User: The target is the bacterial MJ1316 RNA cyclic group end recognition domain-containing protein.

Target sequence: MIPIQDLLHRIRWDPEFGRGEFVIGYYDRVEHKIIRVQFREIAFPKDGPGVFELIDHEGQVHTIPLHRVRSVYKNGELIWHRE

Starting antibody Fv, numbered sequentially along each chain: VH: QVQLQQSGADLVRPGASVKLSCTASGFTFTKNLMHWVKQRPEQGLEWIGRIYPKNGDTKYAPKFQDKATLTADTSSNTAYLQLSSLTSEDTAVYYCGRFDDQDSWGQGTTLTVSS VL: DIVMTQSQKLMSTSVGDRVSITCKASQIVEDDVAWYQQKPGQSPKPLIYLASLRHTGVPDRFTGSGSGTDFTLTINNVQSDDLADYFCLQDDKEPYTFGAGTKLELK

Predicted complex (target, then binder):
């Protein structure tokens, strides 16, 4: 499997590959389970220090390191994973 | 504004038990792990464990597994650390807090165990 | 348990200096390292999380670096208000473990 940073970069910037619906599965240390979010719901900080951001309904930013990403789906198909 | 308000200093005798409290405001209590940390001058900072208030799930460091009991009351947004069979080794400052990107600490509770 | 080693127990410095405080993990902890400042009688103040990200309100003269096992907190242009104890935490694996601390004092 390619490094997760390279995959996410490709989803963001490759107009052909990035076409479609992407879902990211990450390990949530609070719930102790994999949480799935749509790629369009996450943000990447300008300096890209190996994290992504989610905003909850109260406006609070949650910063998640890429090393907790466990799966990526493209149009419902698993295209990337790790244990 | 996030606040973790801890109970006041306590002086107790060896062999007793004590229950320290930590009341949260400014964030959703049930969506955050609450951690407890012990600090002594010579032994530094030690992680005791954490609780998930939503369902009461706990994890303890091995050395505290027979010493500490973590509970939470979601109606009062209060987490509790109970310490049993107190000895002089339990004399310390105890903190509650969150880690990671939401890192915040209570002001600490000084516990003195003295005969 | 993962041991976090701060080899420098005490560092003497002057206002305006650049200091680097190190922390080494006994095994790989990815980027899951935090740095704290603590002054006497106060609770720890969060500075850095995920090895390099500053918490809100932390001056940019505090920088964190490193990954895997070797981590550094750098304080540029040290101010008198920066004189305190500094310690690292790994929060990659439970039980979470702290470094023993590095005291920064004025020459």
């Amino acid at each position: 499997m390619i490094p997760i940073q390279d995959l996410l970069h490709r989803i963001r910037w490759d107009p052909e590959f990035g076409r479609g619906e992407f879902v990211i599965g990450y390990y949530d240390r609070v719930e102790h389970k994999i949480i799935r979010v749509q790629f369009r719901e996450i943000a990447f900080p300008k300096d890209g220090p190996g994290v992504f951001e989610l905003i909850d309904h109260e406006g609070q930013v949650h910063t998640i390191p890429l090393h907790r990403v466990r799966s990526v789906y493209k149009n419902g198909e698993l295209i990337w994973h790790r244990e | 504004q996030v606040q973790l308000q801890q109970s006041g200093a306590d002086l107790v005798r060896p062999g007793a038990s004590v229950k320290l409290s930590c009341t949260a405001s400014g964030f959703t209590f049930t969506k955050n792990l609450m951690h407890w940390v012990k600090q002594r001058p010579e032994q530094g900072l030690e992680w005791i464990g954490r609780i998930y208030p939503k369902n009461g799930d706990t994890k303890y460091a091995p050395k505290f597994q027979d010493k500490a009991t973590l509970t939470a009351d979601t109606s009062s947004n209060t987490a509790y650390l109970q310490l049993s069979s107190l000895t002089s080794e339990d004399t310390a400052v105890y903190y509650c807090g969150r880690f990671d990107d939401q890192d915040s600490w209570g002001q600490g509770t000084t516990l003195t165990v003295s005969s | 348990d993962i041991v976090m080693t701060q080899s420098q127990k005490l560092m003497s410095t002057s206002v305006g200096d650049r200091v680097s405080i190190t922390c080494k993990a006994s095994q790989i902890v990815e980027d899951d390292v935090a740095w704290y400042q603590q002054k006497p009688g106060q609770s720890p103040k969060p500075l850095i999380y995920l090895a390099s990200l500053r918490h809100t309100g932390v001056p940019d003269r505090f920088t964190g670096s490193g990954s895997g096992t070797d981590f550094t907190l750098t304080i540029n242009n040290v101010q008198s208000d920066d004189l305190a104890d500094y310690f690292c935490l790994q929060d990659d694996k439970e039980p979470y473990t702290f470094g023993a601390g590095t005291k920064l004092e004025l020459k």

Expert: All structures and binding outcomes here are computed predictions, and none has been measured in an experiment.

User: What happens with H:K31N and H:R50D together in the heavy chain?

Expert: H:K31 grazes target V30, and H:R50 hydrogen-bonds to target H32. The pair is predicted to weaken binding sharply, so the start remains the running best. No reliable pose emerges. Reversing the charge at H:50 may break its hydrogen bond, but either substitution could be responsible.

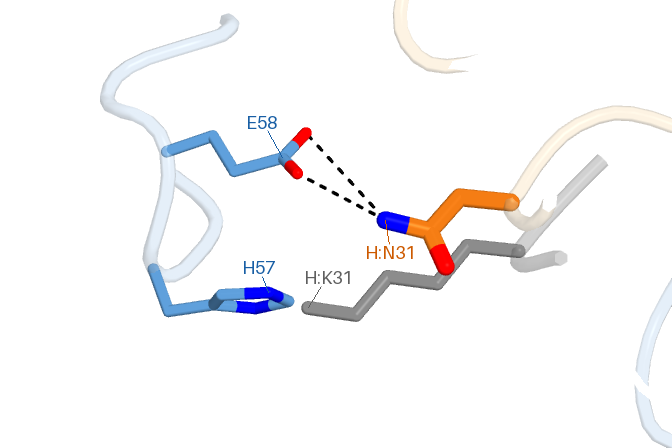
H:K31N near target H57 and E58, with the old side chain gray, the new one orange and target residues blue. The close-ups each come from a single predicted structure, whose polar contacts are dashed; the description keeps to bonds found in a majority of the models.

User: What about H:Q102D in CDR-H3?

Expert: H:Q102 rests against target Q60 and hydrogen-bonds to both Q60 and the backbone of V61. This variant ranks lower and is dropped. Its placement is uncertain, but aspartate is shorter and lacks glutamine's amide donor, so it probably cannot make the same bonds to this strand.

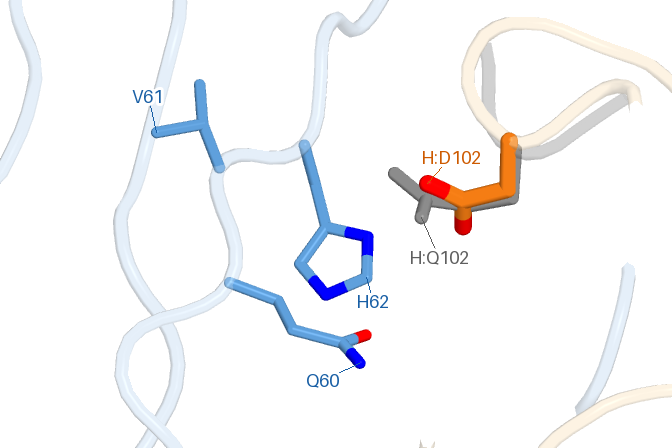
H:Q102D beside target Q60, V61 and H62.

User: And L:L50I in the light chain's CDR-L2?

Expert: L:L50 lies against target P65. The substitution is predicted to improve binding, giving a new running best. Isoleucine keeps P65 and also reaches target V51, suggesting that branching nearer the backbone fits this nonpolar patch better.

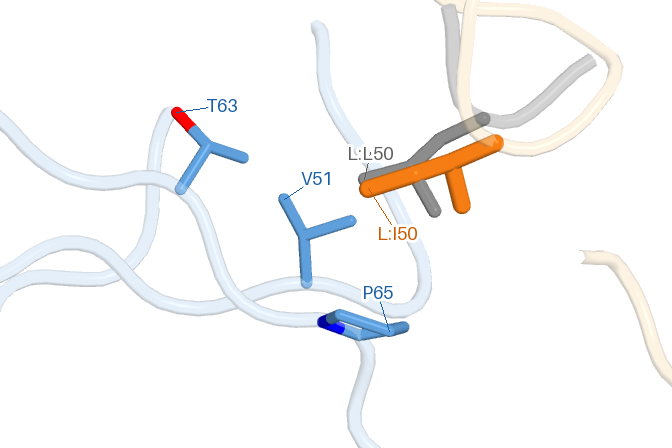
L:L50I with target V51, T63 and P65.

User: How do H:T28S and H:N32S fare in CDR-H1?

Expert: H:T28 hydrogen-bonds to target E58, while H:N32 has no lasting contact with the target. The ranking is essentially unchanged, and neither substitution is kept. H:S28 only brushes E58, and H:S32 makes no stable contact either, so that hydrogen bond seems to contribute little.

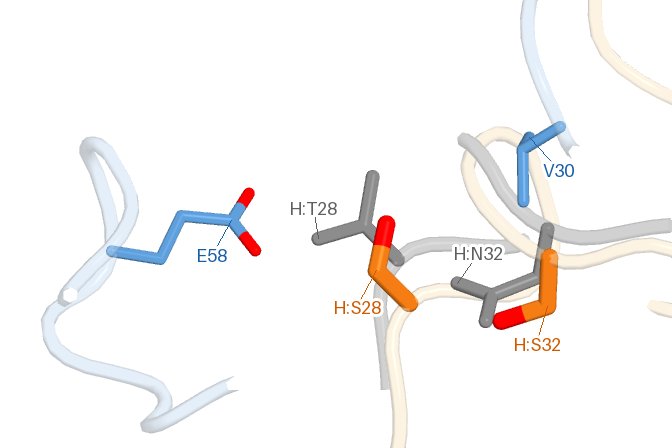
H:T28S and H:N32S near target V30 and E58.

User: What does L:L53M do?

Expert: L:L53, in CDR-L2, sits against target V51. Methionine is predicted to strengthen binding and joins L:I50 in the running best. It touches target G48 as well as V51, and L:I50 gains a contact with target T63. The longer, flexible side chain probably lets both residues settle more fully onto the surface.

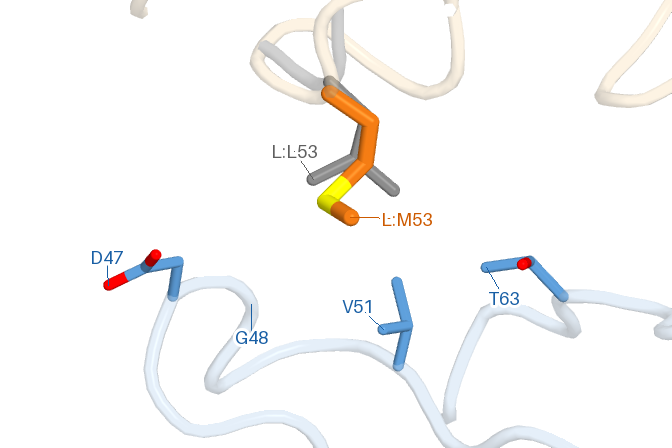
L:L53M with target D47, G48, V51 and T63.

User: Suppose L:Y49L is combined with L:D91L?

Expert: The framework residue L:Y49 leans on target T63. In CDR-L3, L:D91 holds target R29 through a salt bridge and a backbone hydrogen bond. The variant ranks far lower and is discarded, with no dependable pose. Leucine cannot pair with arginine's charge and offers less surface than tyrosine, so either loss could matter.

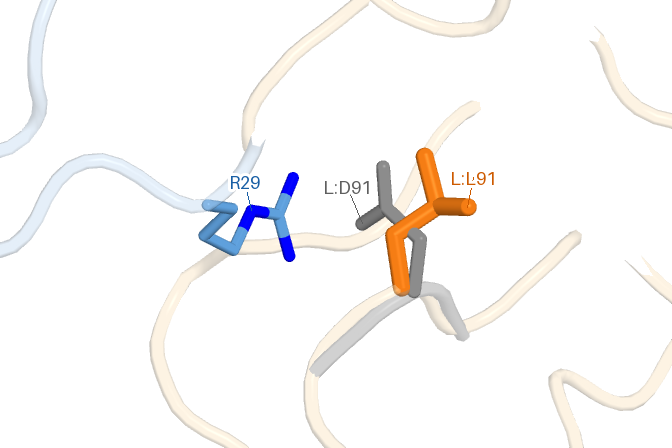
L:D91L near target R29, with the variant overlaid on the earlier design's pose.

User: And L:D91K alone?

Expert: This replaces the same acidic partner of target R29 while retaining L:Y49. It is predicted to impair binding severely and is not kept. The complex cannot be placed with confidence. Lysine probably repels R29, and both variants at this position are consistent with a need for negative charge.

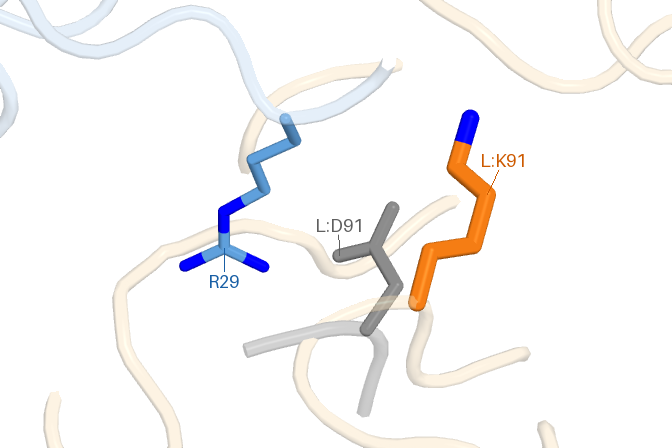
L:D91K beside target R29.

User: What comes of H:Y52H with L:D31E?

Expert: H:Y52, in CDR-H2, lies against target V30 and E31 and hydrogen-bonds to E31. L:D31, in CDR-L1, hydrogen-bonds to target H67. Together the substitutions are predicted to strengthen binding greatly, and both enter the running best.

The histidine at H:52 preserves tyrosine's contacts, L:E31 only skims H67, and H:K54 loses its salt bridge to target E31. These contacts do not explain the gain, and neither substitution can be credited alone.

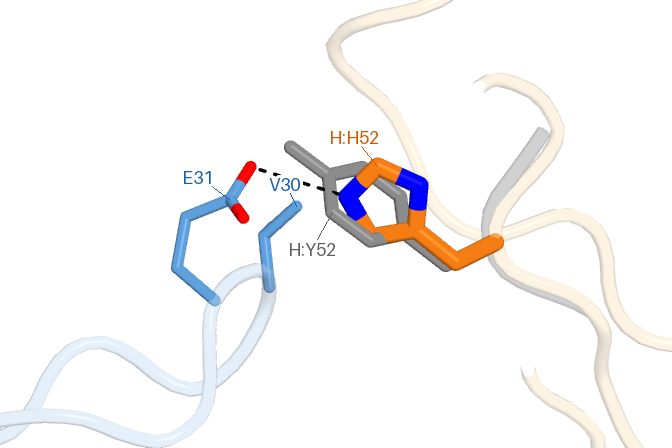
H:Y52H with target V30 and E31.

User: How about L:D32K plus L:Y96E?

Expert: L:D32, in CDR-L1, presses against target H67, hydrogen-bonds to it and forms a salt bridge with target R68. L:Y96, in CDR-L3, just brushes target R29. Predicted binding is much weaker, so the running best stands. No trustworthy pose results. Lysine facing R68 is a plausible cause, although the loss of the tyrosine may contribute.

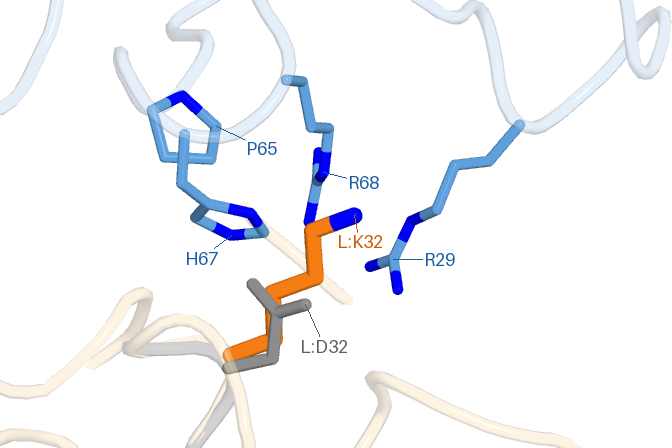
L:D32K near target R29, P65, H67 and R68, with the variant overlaid on the earlier design's pose.

User: What if L:50 changes again, through L:I50R?

Expert: L:I50 now covers target V51, T63 and P65. Arginine ranks far lower, and isoleucine stays. The binding mode is unresolved, but a long, charged side chain likely suits this largely nonpolar patch poorly, particularly with target R68 nearby.

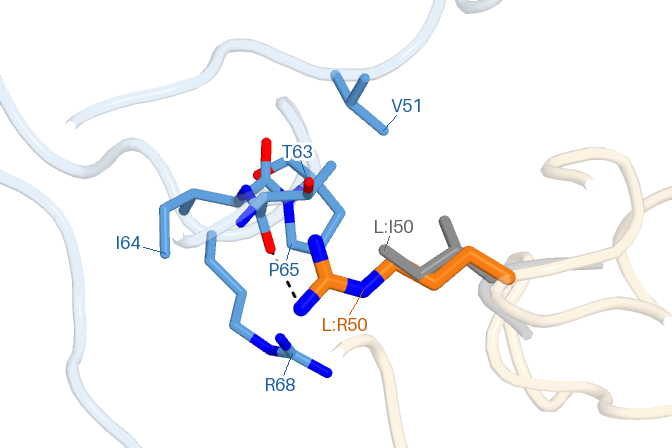
L:I50R among target V51, T63, I64, P65 and R68.

User: What is the effect of H:L33F with H:D101G?

Expert: H:L33, in CDR-H1, contacts target V30. H:D101, in CDR-H3, rests on target T63 and hydrogen-bonds to its backbone. The pair is predicted to impair binding greatly and is set aside.

Phenylalanine touches target R29 and V30, while glycine has no persistent contact. H:R50 loses its hydrogen bond to target H32, and the histidine at H:52 loses both its bond and its packing with target E31. Crowding by the ring or a looser CDR-H3 could each be involved.

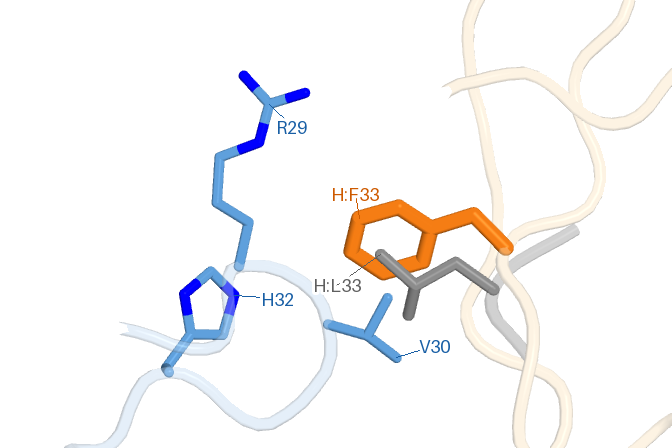
H:L33F, from the double substitution, with target R29, V30 and H32.

User: And H:L33F by itself?

Expert: The leucine against target V30 is replaced, with H:D101 intact. This also ranks far lower, so leucine is retained. The ring again touches R29 and V30, while H:R50 loses its bond to target H32 and H:52 no longer packs against target E31. The extra bulk probably displaces those neighbors. It is enough for a large predicted loss, leaving the cost of H:D101G unknown.

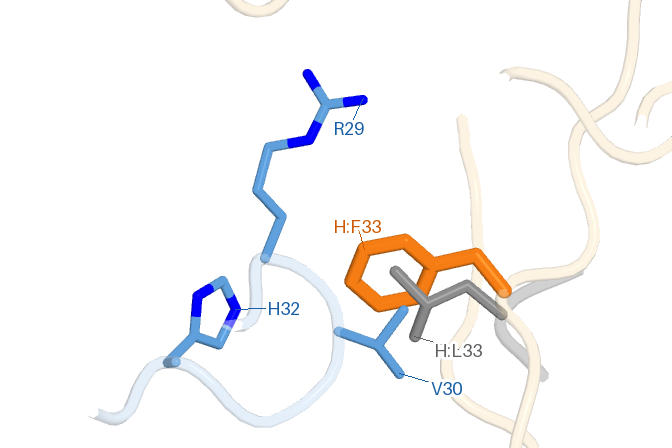
H:L33F alone, with target R29, V30 and H32.

User: Where does L:Y96A land?

Expert: L:Y96 has only a glancing contact with target R29. Alanine is predicted to weaken binding and is not adopted. It makes no lasting target contact. So small a lost contact hardly explains the result, and the ring may instead support the surrounding loops.

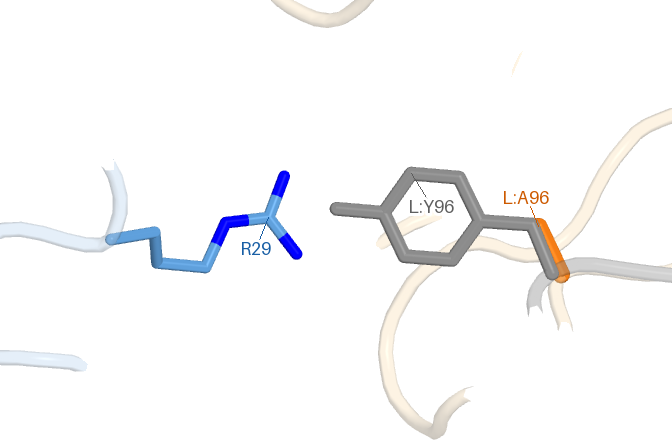
L:Y96A near target R29.

User: What about H:D57N in CDR-H2?

Expert: H:D57 has no consistent contact with the target. The variant ranks about level with the running best, which is retained. Asparagine does not engage the target either, so the charge here appears unimportant.

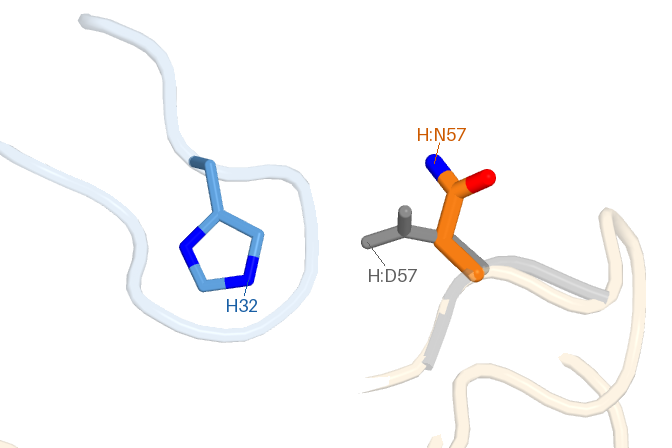
H:D57N near target H32.

User: And H:D57S?

Expert: Replacing the same unengaged aspartate with serine leaves predicted binding much as it was, and H:D57 stays. Serine also finds no steady partner, suggesting that this position tolerates different small polar residues.

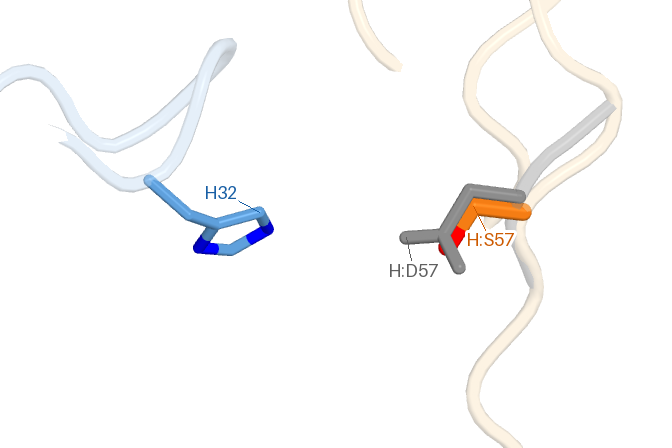
H:D57S near target H32.

User: Which design is best overall, and what does this target want from a binder?

Expert: The best carries L:L50I, L:L53M, H:Y52H and L:D31E. It ranks far higher than the start and has a confidently predicted interface.

Final sequence: VH: QVQLQQSGADLVRPGASVKLSCTASGFTFTKNLMHWVKQRPEQGLEWIGRIHPKNGDTKYAPKFQDKATLTADTSSNTAYLQLSSLTSEDTAVYYCGRFDDQDSWGQGTTLTVSS VL: DIVMTQSQKLMSTSVGDRVSITCKASQIVEEDVAWYQQKPGQSPKPLIYIASMRHTGVPDRFTGSGSGTDFTLTINNVQSDDLADYFCLQDDKEPYTFGAGTKLELK

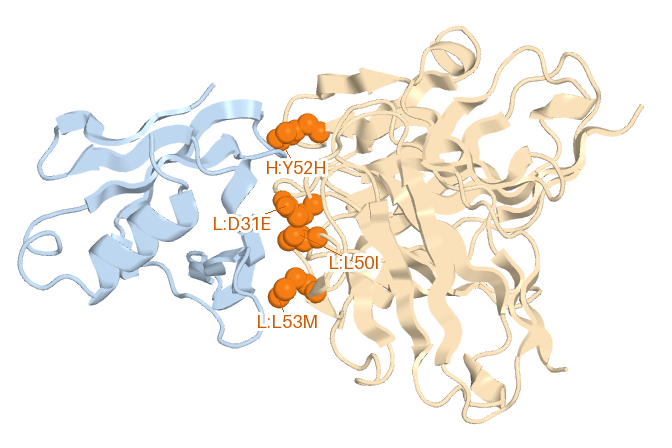
The whole final complex, with the target pale blue, the binder pale orange and side chains that differ from the start as orange spheres.

The predictions favor acidic side chains facing target R29 and R68: L:D91 pairs with R29, L:D32 with R68, and H:D100, never varied, with both. They also favor nonpolar side chains over target G48, V51, T63 and P65, supplied by L:I50 and L:M53 alongside L:Y49.

Along the target strand from Q60 to T63, the modelled interface uses hydrogen bonds from the amide of H:Q102 and from H:D101. Around target V30, E31 and H32, it favors the modest bulk of H:L33, which leaves room for H:R50 and H:52 to hydrogen-bond. Histidine at H:52 and glutamate at L:31 are supported only as a pair. H:T28 and H:K31 engage target E58, though H:28, H:32 and H:57 appear tolerant of the small polar replacements tried.

The predictions argue against positive charge at L:91 or L:50, and probably at L:32, as well as phenylalanine at H:33, aspartate at H:102 and trimming L:Y96 to alanine.